A binder for this site on a Hymenobacteraceae response regulator faces a problem of mixed chemistry. Hydrophobic side chains lie exposed among charged groups and polar loops, and any polar group that loses its water on binding needs a new partner.

The target sequence is: MERIKCVLVVDDDHSANFITKKIISRVDCTEEVLVALNGAEALSILQERCVAGSTKPCPQLILLDVKMPVMDGFEFLRNYEMLALEESQKPVIIMLSTSTNPKDLQQAQEFHIGEFLNKPLRVSQLEQLLEKYFNLDPTSTLQESN

The starting design, a helical minibinder of 76 residues, is: QRLSKQQIYQLLQHLFRRMRKLNYNKGDGDEVEDYFDKILEALDNDNTDDFEDEFRKFIKEIEKLEDDNDRRKRHR

Here is the predicted structure of the unmutated complex.
């Protein structure tokens, strides 16, 4: 079974984070799950982990909420681009929203993100993202619990 | 006649927030977590035959915990 090393969930809503973590756990796709409650916390994590000399893995997948206090998802993306991460360290960024309005969708296209999806993220969608972006095979997932 | 997946998600968020207000212990959380798992499985597998029944059982369990908590506050 192949797993990625780190997923970062960025959402200020504790109920959303609980549900998303349950979905990630059911797929068993990652060794570590990190939670940031706003874009500023997410940037701080990236600045700590995605630099030379870090002993902790850089997030490979970011599940990013659109609306958050302090620093929202689009503000995060603007500041994230300024980090100028090496190509080998760039996470796949998936934006999540409770509704898809044309304005948010159009704004998201100005950034290099993987996809823009509606909440809730489902197990099958997460499996499809892992296959598409990380080449992980979902059909090997008769769950053998450890 | 079935709830949309978005409506189910909103109800799950609502129920989670109610559970947090109760400050339930680990033991109580195990049963509630099992209901969450069943609802999430039904939502994802397109198998919703008994989803409504499991959801109603979940709501009943939360209401029972809320009633017990209210009785303790009033009868102290």
């Amino acid at each position: 079974m192949e797993r990625i090393k780190c997923v970062l969930v960025v959402d200020d809503d504790h109920s959303a984070n609980f549900i998303t973590k349950k979905i990630i756990s059911r797929v068993d796709c990652t060794e570590e799950v990190l939670v940031a409650l706003n874009g500023a916390e997410a940037l701080s994590i990236l600045q700590e982990r995605c630099v030379a000399g870090s002993t902790k893995p850089c997030p490979q997948l970011i599940l990013l909420d659109v609306k958050m206090p302090v620093m929202d998802g689009f503000e995060f993306l603007r500041n994230y681009e300024m980090l100028a991460l090496e190509e080998s360290q760039k996470p796949v960024i998936i934006m999540l929203s409770t509704s898809t309005n044309p304005k948010d969708l159009q704004q998201a296209q100005e950034f290099h993100i993987g996809e823009f999806l509606n909440k809730p993220l489902r197990v099958s969608q997460l499996e499809q993202l892992l296959e598409k972006y990380f080449n992980l095979d979902p059909t090997s997932t008769l769950q053998e619990s450890n | 006649q079935r709830l949309s997946k978005q409506q189910i998600y909103q109800l799950l968020q609502h129920l989670f927030r109610r559970m947090r207000k109760l400050n339930y212990n680990k033991g109580d959380g195990d049963e509630v977590e099992d209901y969450f798992d069943k609802i999430l499985e039904a939502l994802d597998n397109d198998n919703t035959d008994d989803f409504e029944d499991e959801f109603r059982k979940f709501i009943k369990e939360i209401e029972k915990l809320e009633d017990d908590n209210d009785r303790r506050k009033r009868h102290r």

All structures and outcomes below are computed from a structural model, so they are plausible predictions that no measurement has confirmed.

The first step combines Y9L, Q13M and E41Y, and computed binding goes down. In the starting binder's first helix, Tyr9 rests on target Ile19, Lys119 and Pro120, and Gln13 hydrogen bonds to target Asp13 and Ser15. Binder Glu41, in the second helix, only grazes target Arg26. The variant cannot be placed reliably on the target. Losing the ring or the hydrogen bonds could be responsible, but the mutations cannot be separated.

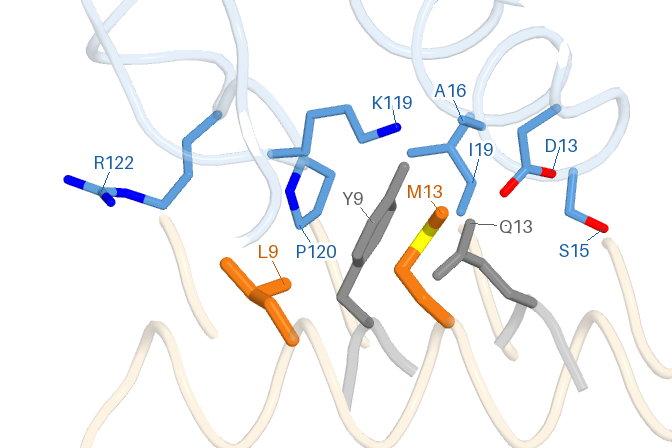
Q13M and Y9L near target Asp13, Ser15, Ile19 and Pro120, with old side chains in gray, new ones in orange and target residues in blue. These views use one predicted model apiece and draw its polar contacts as dashes; the text goes by what most predictions agree on, which may be fewer bonds.

With K5R, Y9F and E33L, again made on the starting design, a weaker binder is expected. Binder position 5 keeps its positive charge near target Arg122, position 9 loses its hydroxyl, and position 33 gives up the carboxylate that pairs with target Lys22. No dependable bound structure emerges to show which matters.

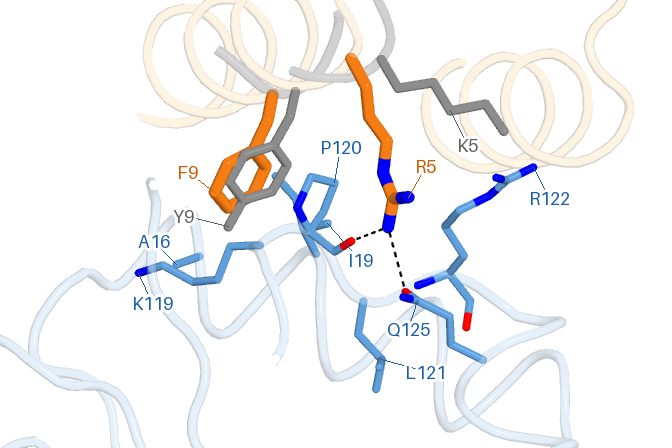
Y9F and K5R beside target Ile19, Lys119, Pro120 and Arg122.

Next comes Q13K alone, and computed binding goes up. Where the glutamine offered hydrogen bonds, binder Lys13 forms a salt bridge with target Asp13 and still lies against target Ser15. A positive charge probably suits this acidic spot better than a neutral amide does. Other contacts shift too: binder Arg17 loses its own bridge to Asp13, binder Asp37 switches from target Lys22 to Arg26, and binder Tyr9 and Met19 reach target Thr98 and Phe18, respectively. This variant becomes the current lead.

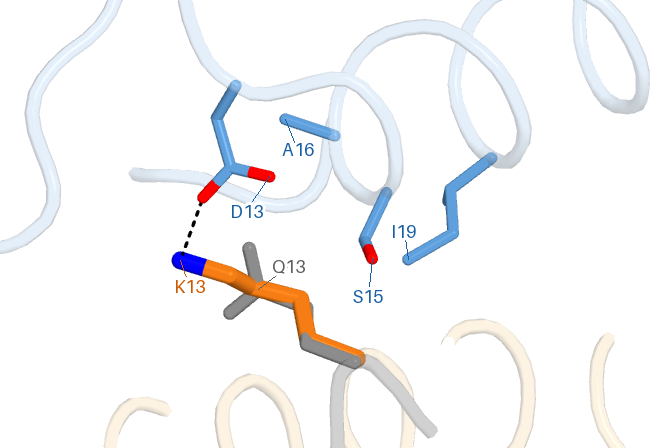
Q13K with target Asp13, Ser15, Ala16 and Ile19.

Exchanging two acids in the second helix, E41D and D44E, leaves computed binding about level. Binder Asp41 pairs with target Arg26, whereas the glutamate had no lasting partner. Binder Asp44 engaged target Ser124; the longer Glu44 keeps the bond to its backbone and also reaches target Arg122 and Val123. Binder Tyr9, Met19 and Phe36 each lose some packing, which may cancel these gains. Neither mutation is kept here.

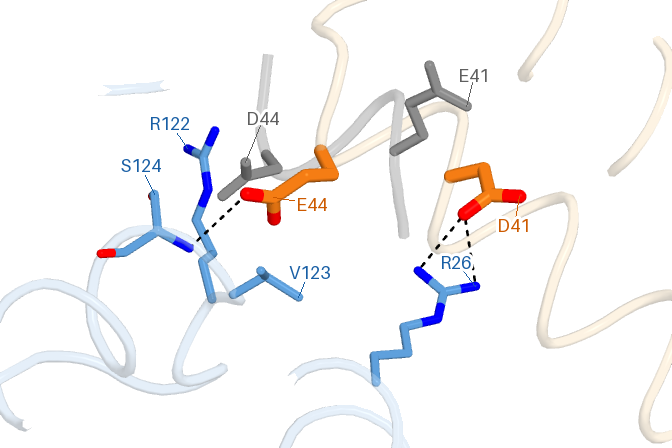
D44E and E41D with target Arg26, Arg122, Val123 and Ser124.

Pairing F36I with E41D gives what is expected to be a much stronger binder. In the second helix, binder Phe36 leaned on target Lys22, while Ile36 meets both Lys22 and Phe18 of the target. Binder Asp41 again bridges to target Arg26. The compact, branched isoleucine may fit better beside the target's ring, although neither mutation is tested alone. Both join the current lead.

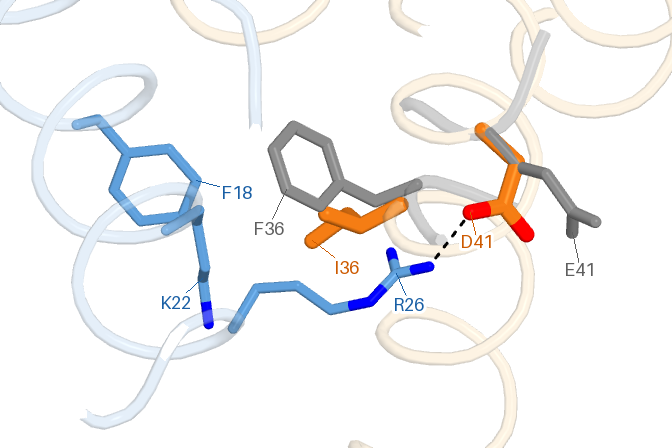
F36I and E41D facing target Phe18, Lys22 and Arg26.

The same substitution in the first helix, F16I, makes no appreciable difference to computed binding. Binder Ile16 covers target Phe18 and Ile19 as the phenylalanine did, and adds target Ser15. This patch apparently accepts either an aromatic or an aliphatic partner. The current lead keeps Phe16.

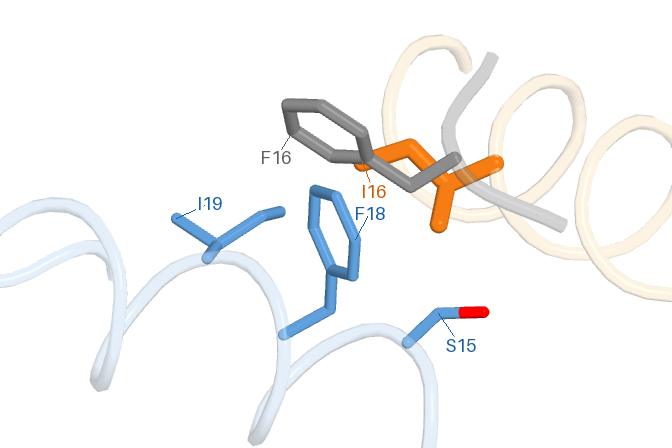
F16I against target Ser15, Phe18 and Ile19.

When I8M, F16I and D44E are made together, computed binding rises sharply. Binder position 8 has no persistent target contact before or after, and Ile16 packs as it did in the previous step. Binder Glu44 retains the aspartate's hydrogen bonds to target Val123 and Ser124, adds a backbone hydrogen bond with target Arg122, and lies against Arg122 and Val123. Binder Gln6 also gains contacts with target Thr98 and Lys119. Since F16I and D44E each appeared earlier without benefit, the gain may depend on the combination, the newer background or an indirect effect of Met8. All three are carried forward.

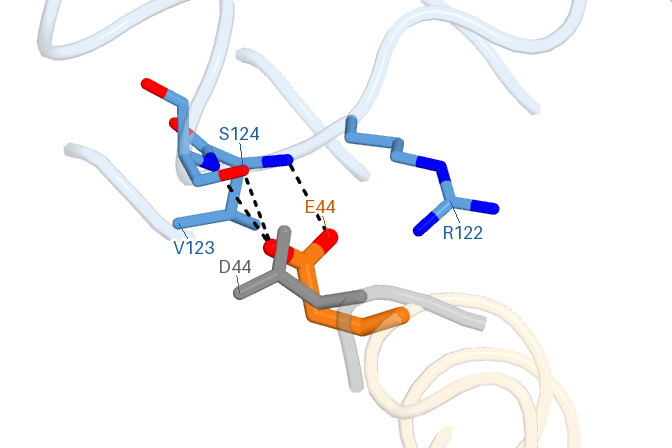
D44E beside target Arg122, Val123 and Ser124.

The mutations L12K and D41E send computed binding steeply down. In the current lead, binder Leu12 sits on target Ile19 and binder Asp41 pairs with target Arg26. The variant has no trustworthy placement. A charge pressed against a hydrophobic side chain is a likely cost, and the longer acid may also miss the arginine, as Glu41 largely did before.

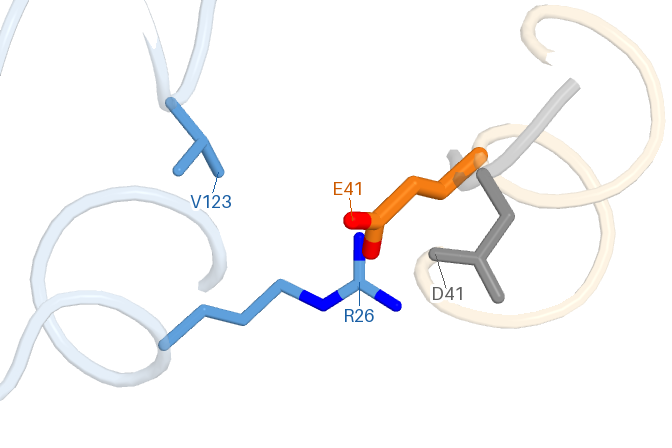
D41E, overlaid on the earlier design's pose, with target Arg26 and Val123.

A variant carrying Q6K and D41W is expected to be a weaker binder. Binder Gln6 hydrogen bonds to the backbone of target Thr98 and Lys119, but Lys6 merely brushes target Thr98 and Ser99. Binder Trp41 trades the bridge to target Arg26 for contact with target Leu142, and binder Leu40 leaves target Ile23. The added bulk seems not to repay these losses.

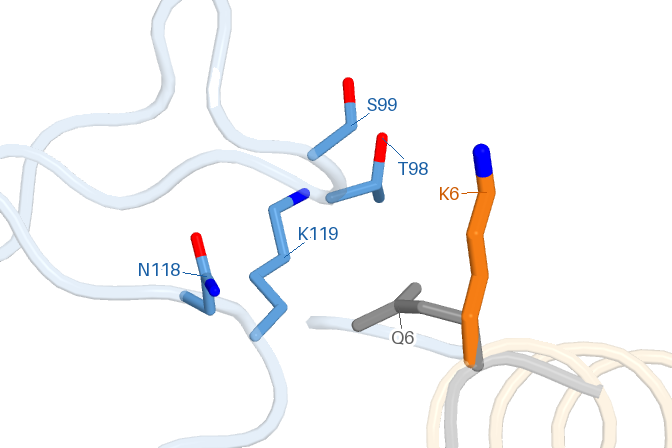
Q6K near target Thr98, Ser99, Asn118 and Lys119.

After G29Y, D46Q and K64I, computed binding falls. Binder positions 29 and 64, in the second and third helices, make no stable target contact in either form. Binder Asp46, in a loop, forms a salt bridge with target Arg122 that neutral Gln46 cannot, and binder Lys5 also stops resting on that arginine. The lost charge pair is the simplest explanation, though the other mutations could act through the fold.

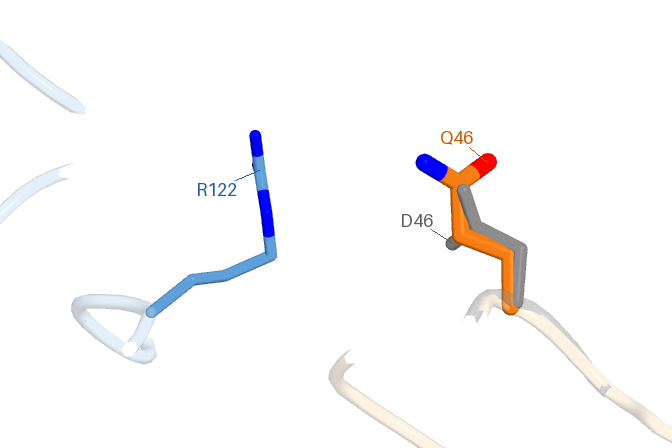
D46Q with target Arg122.

Combining R20K with E44A also lowers computed binding. Binder Arg20 lies against target His14, whereas Lys20 only skims target Phe18. Binder Ala44 loses the glutamate's hydrogen bonds to target Arg122, Val123 and Ser124, and binder Lys13 and Arg17 lose backbone hydrogen bonds with target Ser15. Both helices give up contacts, so either mutation may contribute.

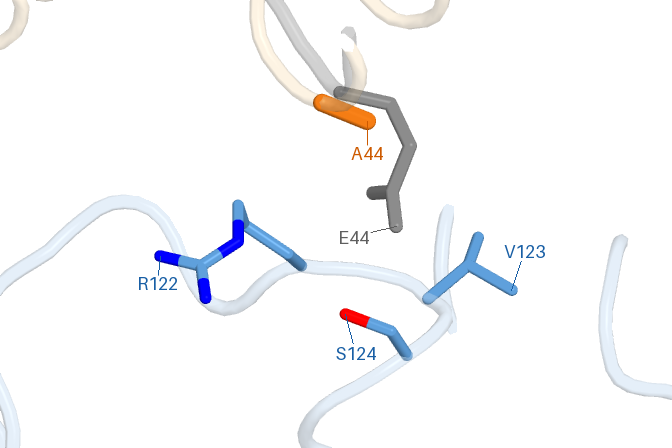
E44A alongside target Arg122, Val123 and Ser124.

The mutation L22I leaves computed binding essentially unchanged. Neither side chain at this binder loop position holds a contact with the target, which fits the outcome. The current lead stands.

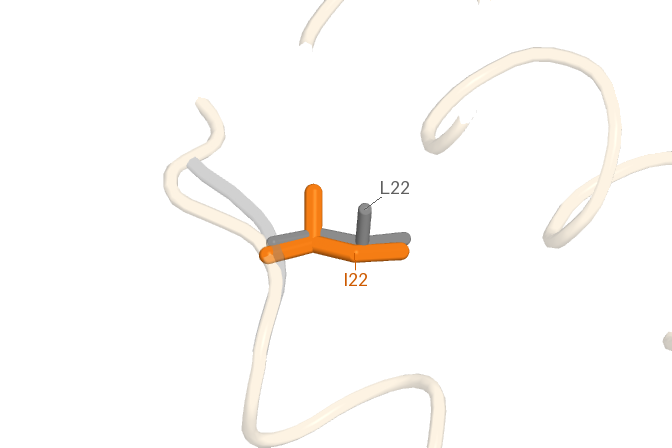
L22I, with no target residue near enough to draw.

With L43M, the design is expected to bind about as well as the current lead. Binder Leu43, in the second helix, is at the edge of contact with target Arg122, and Met43 is similarly marginal to target Pro120 and Arg122. The leucine stays.

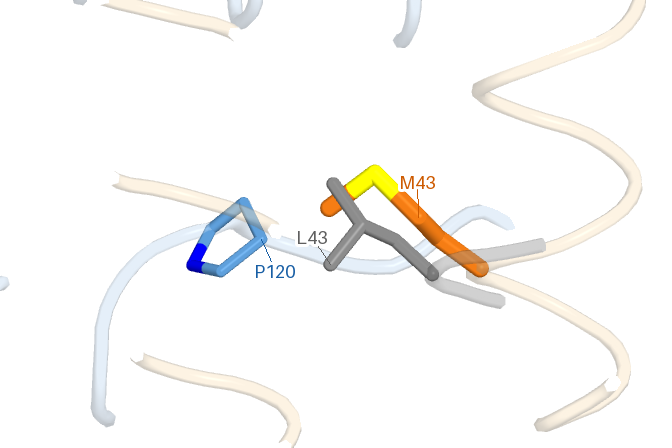
L43M near target Pro120.

Making K5L, E33D and L43M together holds computed binding roughly steady. Binder Leu5 removes a positive charge near target Arg122 and settles on target Pro120, while binder Met43 makes a backbone hydrogen bond with Arg122. However, the shorter binder Asp33 loses the salt bridge to target Lys22, and binder Gln6 and Glu44 give up some contact. Gains and losses may offset each other, and the set is not adopted.

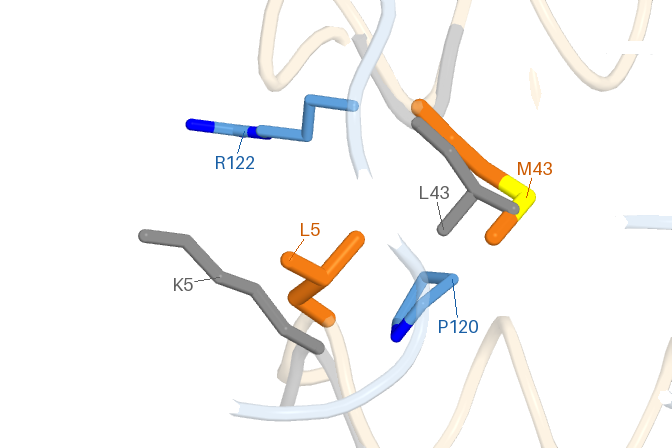
K5L and L43M with target Pro120 and Arg122.

The pair Y9Q and E44A is expected to give a far weaker binder. Glutamine removes the binder ring that spans target Ile19, Lys119 and Pro120, and alanine removes the acid beside target Val123 and Ser124. No reliable complex is obtained. The drop exceeds that of the other variant containing E44A, which suggests an important role for Tyr9 without isolating it.

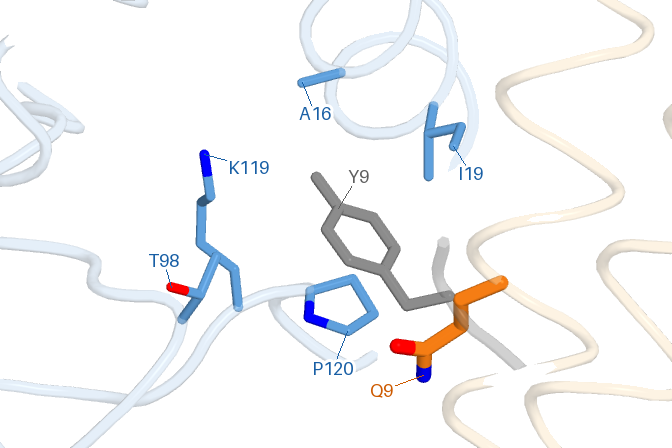
Y9Q among target Ala16, Ile19, Thr98, Lys119 and Pro120.

Trimming two side chains with Q6S and R17G scarcely moves computed binding. Binder Ser6 loses the glutamine's hydrogen bonds and only grazes target Thr98. Binder Arg17, which in the current lead again bridges to target Asp13, loses that pairing as glycine but keeps a backbone hydrogen bond with target Ser15. Binder Lys13 may be partner enough for the aspartate. Neither mutation is kept.

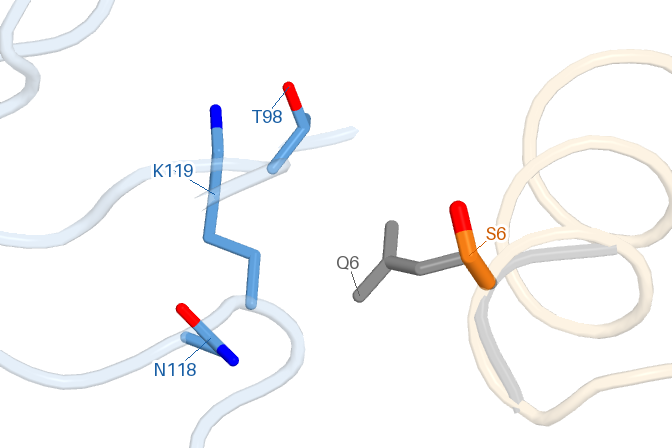
Q6S near target Thr98, Asn118 and Lys119.

On its own, Q6S likewise leaves computed binding about where it was. The bonds from binder Gln6 to the backbone of target Thr98 and Lys119 disappear again, so they seem dispensable. The earlier decline with Q6K and D41W therefore more likely reflects the tryptophan or the new positive charge.

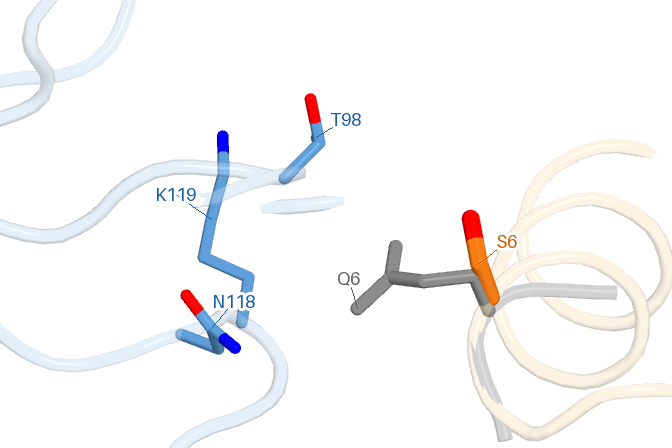
Q6S with target Thr98, Asn118 and Lys119.

The best design overall comes from the seventh step. It carries I8M, Q13K, F16I, F36I, E41D and D44E, and is expected to be a much stronger binder than the starting design.

Its sequence is: QRLSKQQMYQLLKHLIRRMRKLNYNKGDGDEVEDYIDKILDALENDNTDDFEDEFRKFIKEIEKLEDDNDRRKRHR

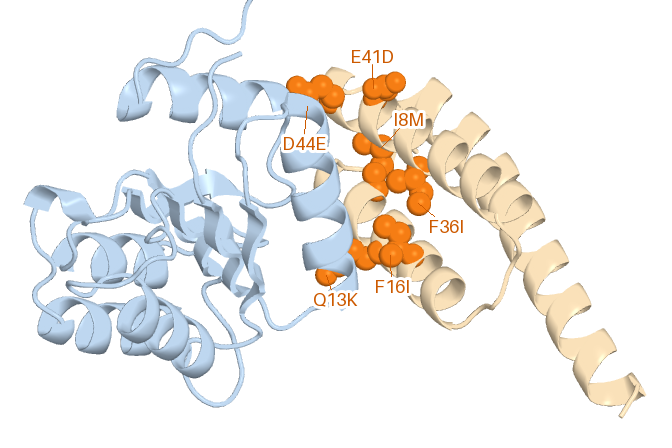
The whole final complex, with the target in pale blue, the binder in pale orange and side chains that differ from the start as orange spheres.

For this target, the predictions favor two helices that present a hydrophobic center with matched charges around it. In the center, binder Tyr9, Leu12, Ile16, Met19, Ile36 and Leu40 cover target Phe18, Ile19, Ile23 and Pro120, with phenylalanine also tolerated at binder position 16. Around it, the clearest preference is for lysine at binder position 13, opposite target Asp13. The target's basic residues are met by binder acids: Glu33 and Asp37 for Lys22, the short Asp41 for Arg26, and Asp46 for Arg122. Binder Glu44 adds hydrogen bonds along target Arg122 to Ser124.

The predictions disfavor variants that replace binder Tyr9, put a charge at position 12, enlarge Asp41, or remove the acid at position 44 or 46, although each of these warnings rests on mutations made in combination. Binder positions 6, 17, 22 and 43 have more latitude, accepting serine, glycine, isoleucine and methionine, respectively, with little change in computed binding.